# Editing a nanobody against the type IV secretion protein Rhs

The target was the type IV secretion protein Rhs from Bacteroidota, possibly a single domain of it.

Target sequence: MKATKYILIVLAIASLNSGIAAQNSRTERKIRSIVVTQEKYDMLVTRKYKESEQYFDNRGNLVEDITYKQGKISKHFKYQYDADNNKIREEEYDPAGRLIEYSEYKYENGLRVEKNVYDPNKKLKSRKIYQYTEY

Starting nanobody, numbered sequentially along the chain: QVQLVESGGGLVQPRGSLRLSCAASGFISDLDSMSWYRQAPGKEREMVSTIFIGSGATNYSDSVKGRFTISRDNAKNTVYLHMNSLKPEDTAVYYCNAQGFAGQPWGQGTQVTVSS

In silico complex, binder last:
């Protein structure tokens, strides 16, 4: 099994580390993050504020998603995946960075069989069960 | 089970455009993402673009960034790949893939050929 490590270059902010580009010329680069910044111009000031931040793993899966409204965090999610790129965990955070809810997903034979939603103290709030009929 | 059907492939001249469609039947609201992959003869299948359903986030390989756009029509459970400025190296079979609910189903693929 091939173990592949990527050292990422943040394109939107141009933060560079000179020792990290071992794979640039021979493999496609994979985007580690996307930061979207909006600049507004008026007669007196230029204002900058983030609209969103998105972070990806080395297989291209979205691992963190942050949305801003009026300069403040509006939505903040984190995700985890198994080796087959199935989402196995989803976490929701409040604007202060506190976990408010998380979900775990179970798979059998490549099929999702359960979604379990928990409060921050690991108490089960709800469960969705998926049942399949085969021919 | 989710079934995926790709369409919109064909023969096109360099710098031309195509729009691929991936229609999902048996669609379940719990899909996490849909992706386009491609495979040229003698090459490994490679990711082209992904759209994450809940967030609307998109991701692109460097080879297509700025030329291809992935989008989704929520009303029709259809994902599109808008391909512009096509090059001969874009010639491949393009596959749609869905992740999340019912495993990771693949479509049968649609051929895109860009004349040299």
């Amino acid at each position: 099994m091939k173990a592949t490590k990527y050292i990422l270059i943040v394109l939107a902010i141009a933060s560079l580390n000179s020792g990290i580009a071992a794979q640039n010329s021979r493999t496609e680069r994979k985007i580690r993050s996307i930061v979207v910044t909006q600049e507004k111009y008026d007669m007196l000031v230029t204002r900058k504020y983030k609209e969103s931040e998105q972070y990806f793993d080395n297989r291209g899966n979205l691992v963190e998603d942050i949305t801003y409204k009026q300069g403040k965090i509006s939505k903040h999610f984190k995700y985890q995946y198994d080796a087959d790129n199935n989402k196995i965990r989803e976490e929701e955070y409040d604007p202060a960075g506190r976990l408010i809810e998380y979900s775990e997903y179970k798979y059998e034979n490549g099929l999702r069989v359960e979604k379990n939603v928990y409060d921050p103290n690991k108490k089960l709030k709800s469960r969705k069960i998926y049942q399949y009929t085969e021919y | 089970q989710v079934q995926l059907v790709e369409s919109g492939g064909g023969l096109v001249q360099p710098r031309g455009s195509l729009r691929l469609s991936c229609a999902a039947s048996g669609f379940i609201s719990d899909l996490d993402s849909m992706s386009w992959y491609r495979q040229a003869p003698g090459k490994e299948r490679e990711m082209v673009s992904t759209i994450f359903i809940g967030s609307g986030a998109t991701n692109y390989s460097d080879s297509v960034k700025g030329r291809f756009t992935i989008s989704r029509d929520n009303a029709k459970n259809t994902v599109y790949l808008h391909m512009n400025s096509l090059k001969p190296e874009d010639t491949a079979v393009y596959y749609c893939n869905a992740q999340g609910f019912a495993g990771q189903p693949w479509g049968q693929g649609t051929q895109v050929t860009v004349s040299s």

All structures and binding outcomes here were computed, and none was measured.

## F101E

The F101E variant's affinity was estimated to be lower than that of the baseline, the best design so far. In the binder's CDR3, F101 had packed against the target's Y130 and Y132, with backbone hydrogen bonds to R112 and Y132. Glutamate yielded no reliable pose, suggesting that this version of the loop depended on the aromatic ring.

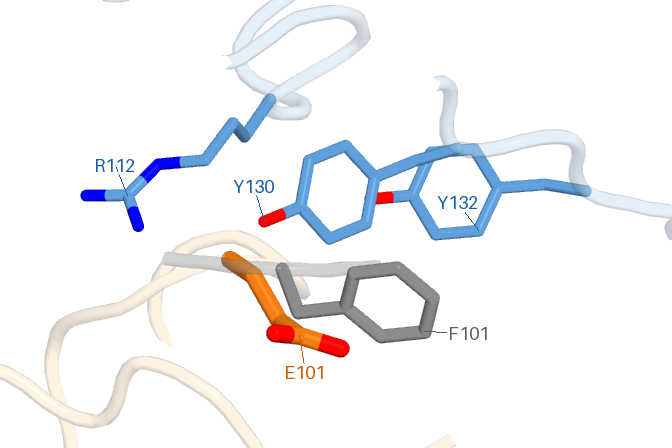
F101E beside the target's R112, Y130 and Y132, with the old side chain gray, the new one orange and target residues blue. Each close-up shows one of several predicted models, with close polar atoms joined by dashes; the description keeps to bonds found in a majority of the models.

## F52L

With F52L, the binder's predicted affinity fell. F52, in CDR2, had rested against the target's N61 and L62, and the leucine variant could not be placed with confidence. Leucine is also hydrophobic, so the patch may need the broad, flat face of a ring.

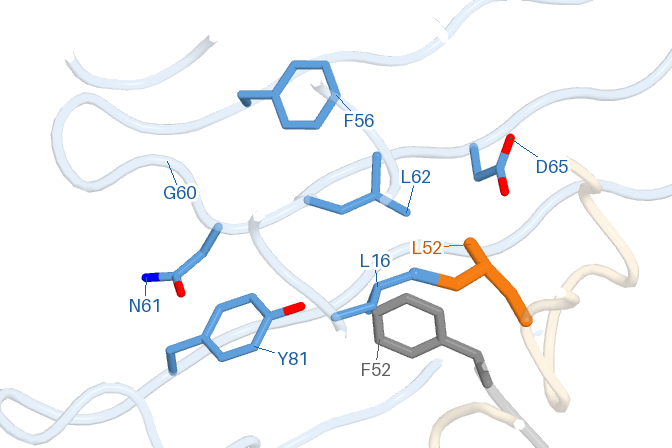
F52L with the target's F56, N61 and L62.

## D30E

Binding with D30E was likely to be comparable, and the baseline stayed. In CDR1, D30 had formed a salt bridge with the target's K128 and both hydrogen-bonded to and packed on Y130. The longer glutamate kept these contacts and traded a backbone hydrogen bond to the target's R112 for a salt bridge. Either acid seemed to suit this basic patch.

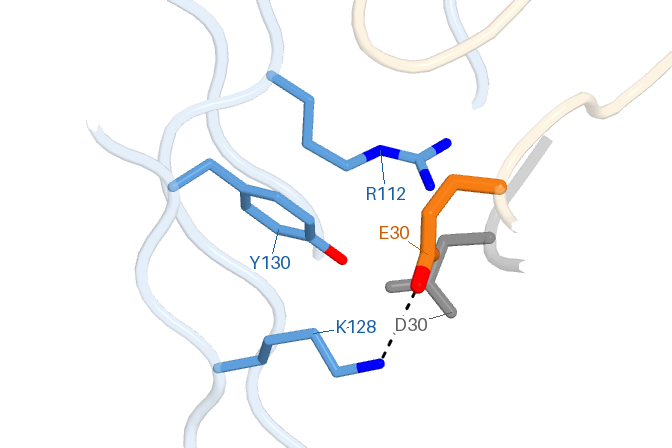
D30E with the target's R112, K128 and Y130.

## Q99R

The Q99R variant's estimated affinity was higher, and it became the baseline. Q99, in CDR3, had only grazed the target's N85, whereas the longer arginine packed against it. The pose also shifted, so the benefit may have extended beyond this contact.

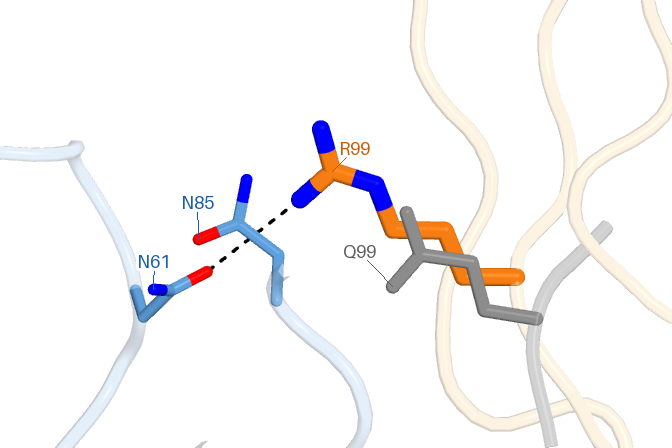
Q99R with the target's N61 and N85.

## S55W

With S55W, predicted affinity dropped sharply. S55, in CDR2, had lightly brushed the target's L62, D65 and Y79. Tryptophan left no dependable pose, perhaps because its large ring could not fit where serine had sat.

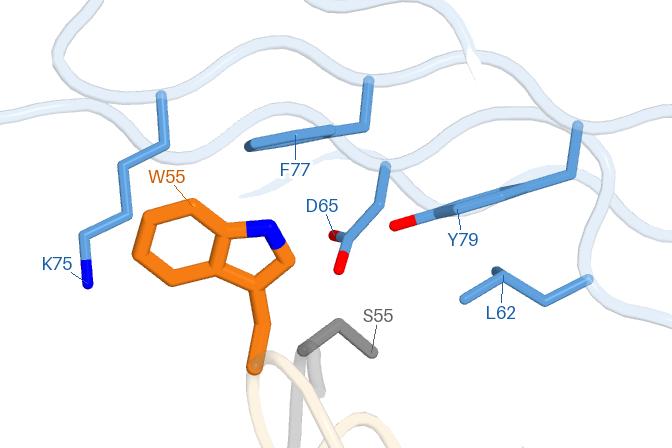
S55W with the target's L62, D65 and Y79.

## F101E on the Q99R baseline

This time, F101E was likely to improve binding, and it was carried forward. Glutamate gave up phenylalanine's packing on the target's Y132 but kept the packing on R112 and Y130 and the backbone hydrogen bonds. Elsewhere, the binder's D32 stopped packing on the target's K87.

An acid might suit the surroundings of R112, although no salt bridge appeared. Only Q99R separated this variant from the earlier F101E, so the arginine, perhaps through the shifted pose, apparently changed what position 101 could accept.

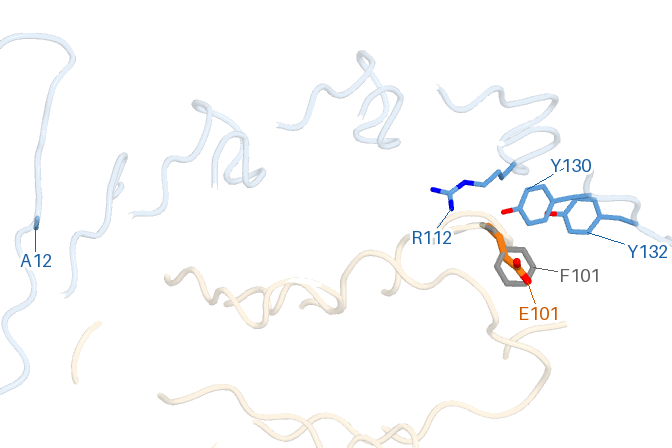
F101E with the target's R112, Y130 and Y132.

## Q104N

Estimated affinity for Q104N was below the baseline's. Q104, in CDR3, had hydrogen-bonded to the target's N86 and the backbone of D84. Asparagine offers the same amide on a shorter arm, and it scarcely reached N86. The binder's R99 took over the bond to D84 but lost one to the target's N61, among other rearrangements. Glutamine's reach probably mattered.

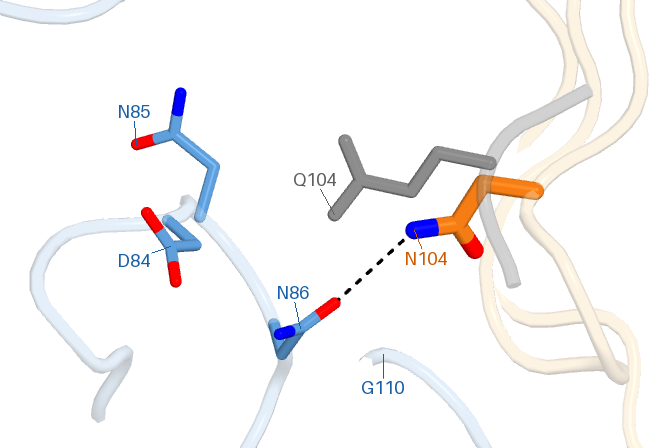
Q104N with the target's D84, N85 and N86.

## S55G

With S55G, the binder's expected affinity fell steeply. Serine's light touch on the target's L62 and D65 shrank to D65 alone, and the pose shifted. Some contacts formed elsewhere, but the binder's F52 left the target's F56, R99 lost its bond to N61, and E101 lost its backbone bond to R112.

Serine's own contacts hardly explained so large an effect. Since tryptophan also fared badly, this position may need a small residue that is less flexible than glycine.

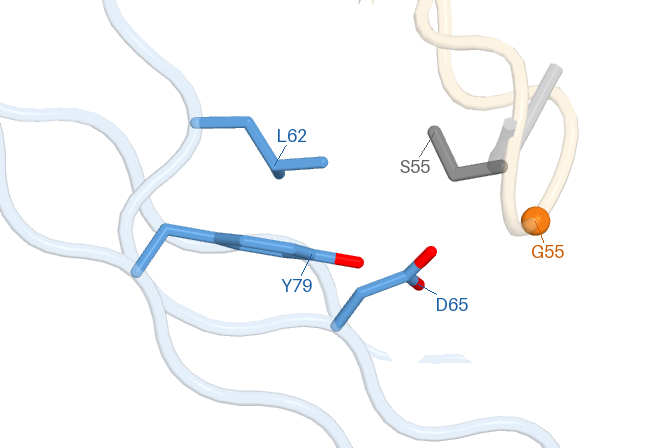
S55G with the target's L62, D65 and Y79.

## D30V

D30V was likely to make binding poorer. Valine made no lasting target contact, giving up aspartate's salt bridge to K128 and its hydrogen bond and packing with Y130. The binder's E101 picked up a hydrogen bond to Y130, while F52 lost its packing on the target's F56. Together with D30E, this suggested that the acidic group mattered more than its exact reach.

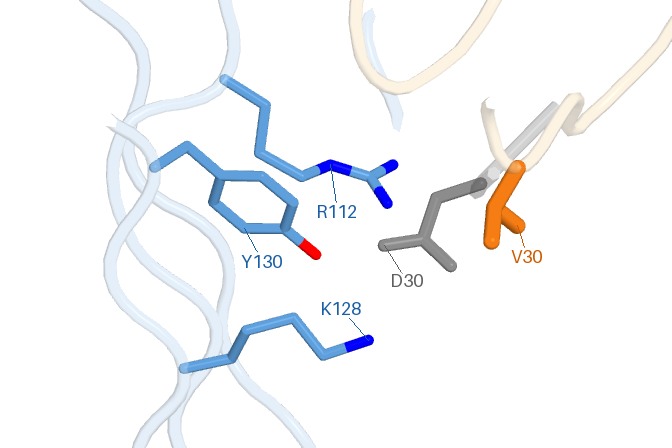
D30V with the target's R112, K128 and Y130.

## A102V

The A102V variant's affinity was estimated to be lower than the baseline's. A102, in CDR3, had only skimmed the target's L111 and Y132, and valine skimmed just L111. The extra hydrophobic bulk bought no packing, and its branching may have constrained the loop.

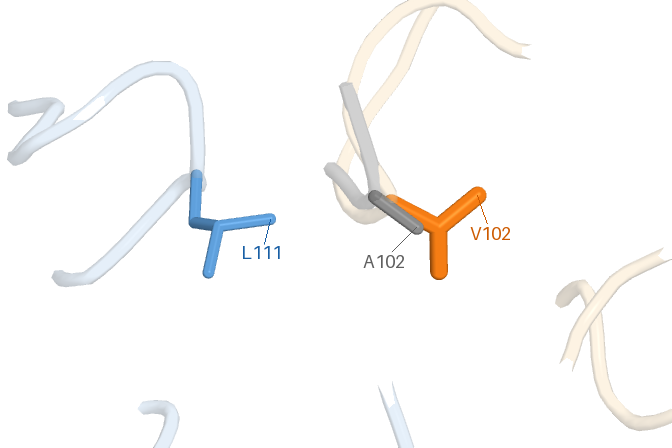
A102V with the target's L111, the old binder laid onto the new pose.

## D32E

With D32E, predicted affinity fell a long way. D32, in CDR1, had formed salt bridges with the target's K87 and R112. Glutamate preserved the charge, yet no convincing pose emerged. Unlike position 30, this site seemed to need its acid at a precise distance from the backbone.

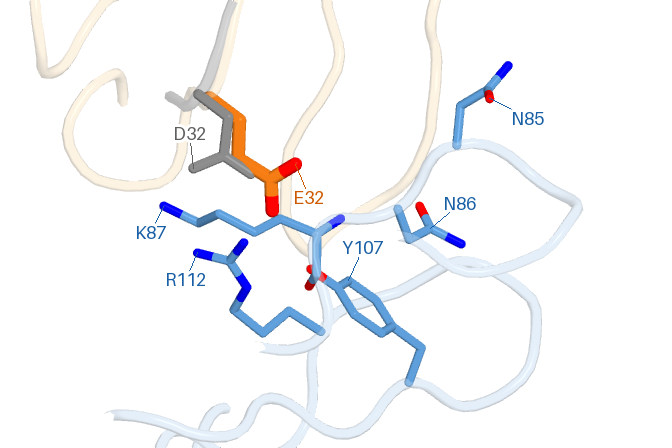
D32E laid onto the earlier design's pose, with the target's K87 and R112.

## G103F

Binding with G103F was likely to be much poorer. G103, in CDR3, had made only glancing contact with the target's G110 and L111. The phenylalanine variant had no trustworthy pose, possibly because the loop passed too close to the target to admit a ring.

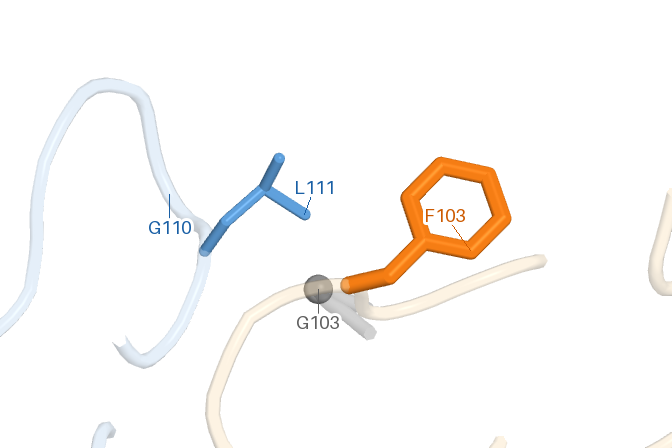
G103F laid onto the earlier design's pose, with the target's G110 and L111.

## G103N

The G103N variant's estimated affinity was also far below the baseline's. Asparagine is smaller than phenylalanine and polar, but it too left the pose uncertain. The site beside the target's G110 and L111 may have little room for any side chain, or the loop may need backbone angles that favor glycine.

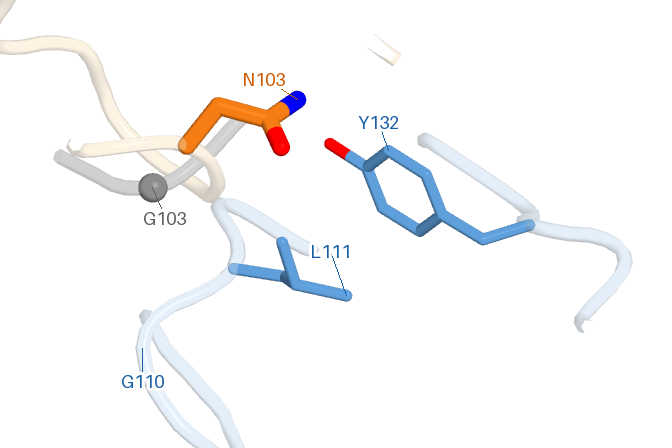
G103N laid onto the earlier design's pose, with the target's G110, L111 and Y132.

## A102G

With A102G, predicted affinity rose, and this variant became the baseline. Alanine's faint contacts with the target's L111 and Y132 gave way to a hydrogen bond from the glycine backbone to Y132, although the binder's E101 lost its backbone bond to R112. Removing the methyl group may have let the loop settle differently, which fits the result with the bulkier valine.

The binder's framework changed partners too, as its D62 and K65 left the target's R29 and I31. D62 formed a salt bridge with the target's R32, while K65 came near that same positive charge, a possible cost.

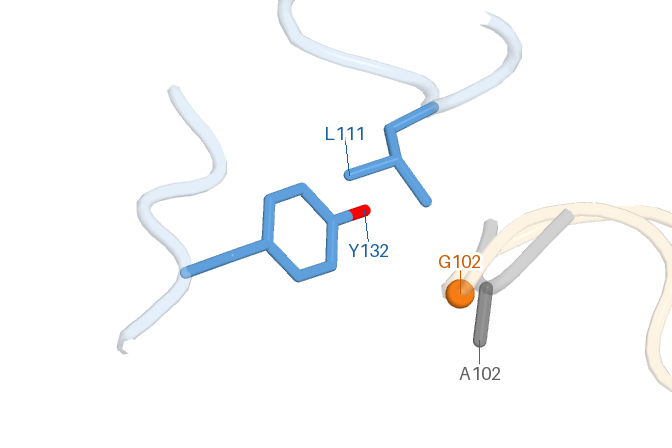
A102G with the target's L111 and Y132.

## D32G

D32G was likely to weaken binding greatly. Glycine removed the carboxylate that had paired with the target's K87 and R112, and the complex could not be modelled with confidence. Those salt bridges probably helped anchor the binder.

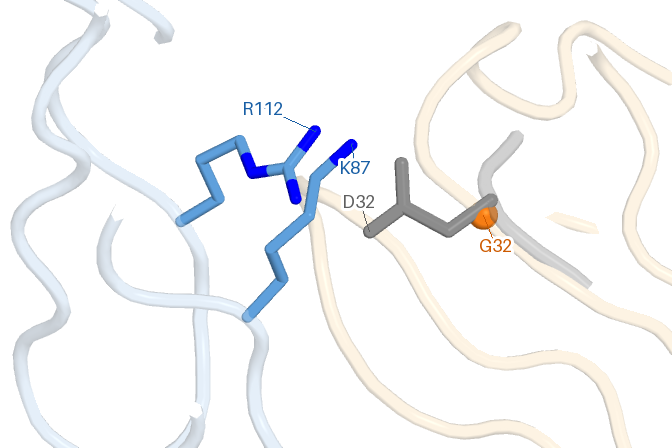
D32G laid onto the earlier design's pose, with the target's K87 and R112.

## D32E on the baseline carrying A102G

The D32E variant's affinity was again estimated to be far lower. Aspartate's pairing with the target's K87 and R112 once more gave way to an unresolved pose. The change in CDR3 had apparently not made the longer acid any easier to accommodate.

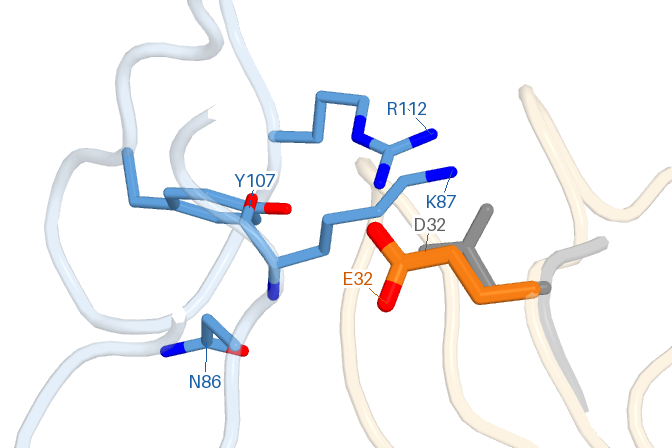
D32E laid onto the earlier design's pose, with the target's N86, K87 and R112.

## E101F

With E101F, which restored the original residue, expected affinity fell. Glutamate had packed only on the target's Y130, while phenylalanine packed on Y132 as well. Farther away, the binder's S61 and D62 settled against the target's E28 and R29, and D62 lost its salt bridge to R32.

That loss may have contributed, but the local contacts did not explain the result. In both comparisons with R99 present, the predictions preferred glutamate.

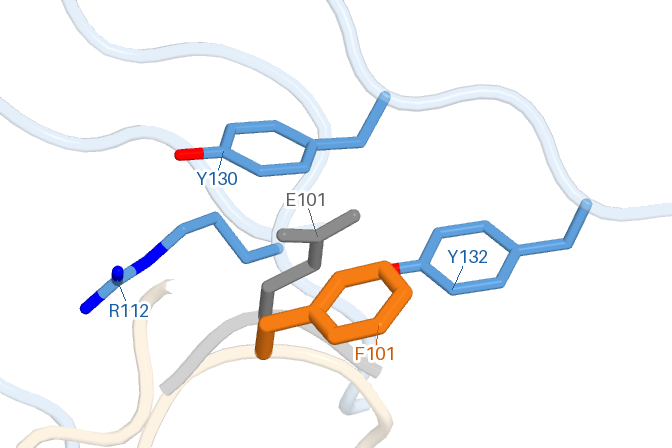
E101F with the target's R112, Y130 and Y132.

## F52P

Binding with F52P was likely to be far poorer. The binder's F52 had been packing on the target's F56, N61 and L62, and proline gave no credible pose. Like leucine, it lacks an aromatic face, and its rigid backbone may also have distorted CDR2.

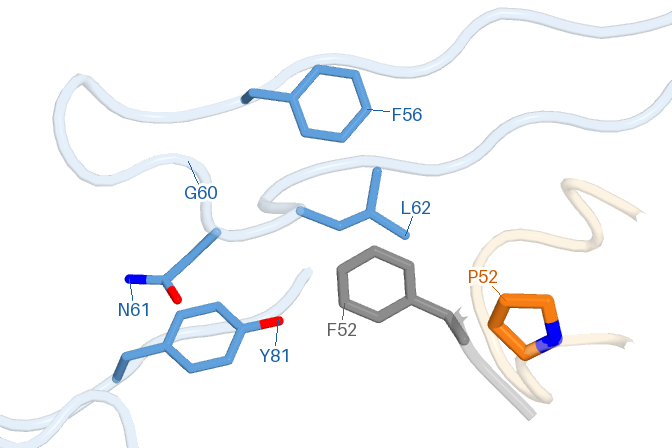
F52P with the target's F56, N61 and L62.

## The Q99R/F101E/A102G design

The best design overall carried Q99R/F101E/A102G, all in CDR3. Its predicted binding was far better than the starting nanobody's, and its modelled interface was moderately confident.

Final sequence: QVQLVESGGGLVQPRGSLRLSCAASGFISDLDSMSWYRQAPGKEREMVSTIFIGSGATNYSDSVKGRFTISRDNAKNTVYLHMNSLKPEDTAVYYCNARGEGGQPWGQGTQVTVSS

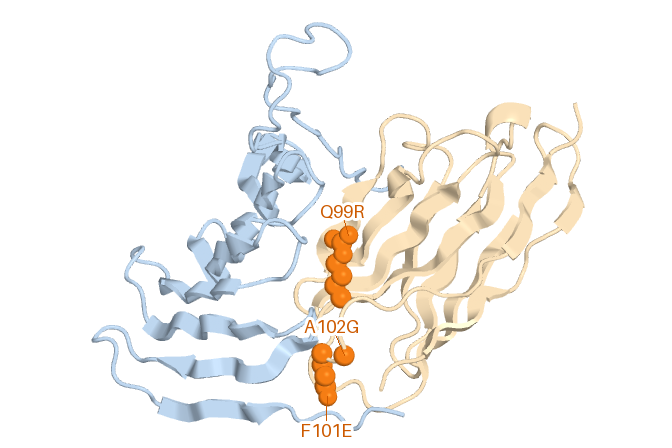
The whole final complex, with the target pale blue, the binder pale orange and the side chains that differ from the start as orange spheres.

## What this target wants from a binder

The predictions favor acids in CDR1, facing the target's basic residues. Binder position 32 needs aspartate to pair with K87 and R112, while position 30 accepts aspartate or glutamate against K128 and Y130.

In CDR2, they favor phenylalanine at 52, against the target's F56, N61 and L62, and serine at 55. The binder's A57 also packed on the target's Q54 and L62, and its N59, Y60 and D62 engaged R32, but these positions were never edited.

In CDR3, they favor arginine at 99, reaching the target's N61 and N85, and glutamate at 101 against Y130, provided that arginine is present. Glycine is preferred at 102 and 103, where the loop passes the target's G110, L111 and Y132. Position 104 wants glutamine's reach toward D84 and N86.

The predictions argue against removing either CDR1 acid, lengthening the one at 32, losing the aromatic ring at 52, shortening 104 or adding bulk at 102 and 103. Light contact did not make a position free to change: edits at 55 and 103 were among the most damaging to predicted binding.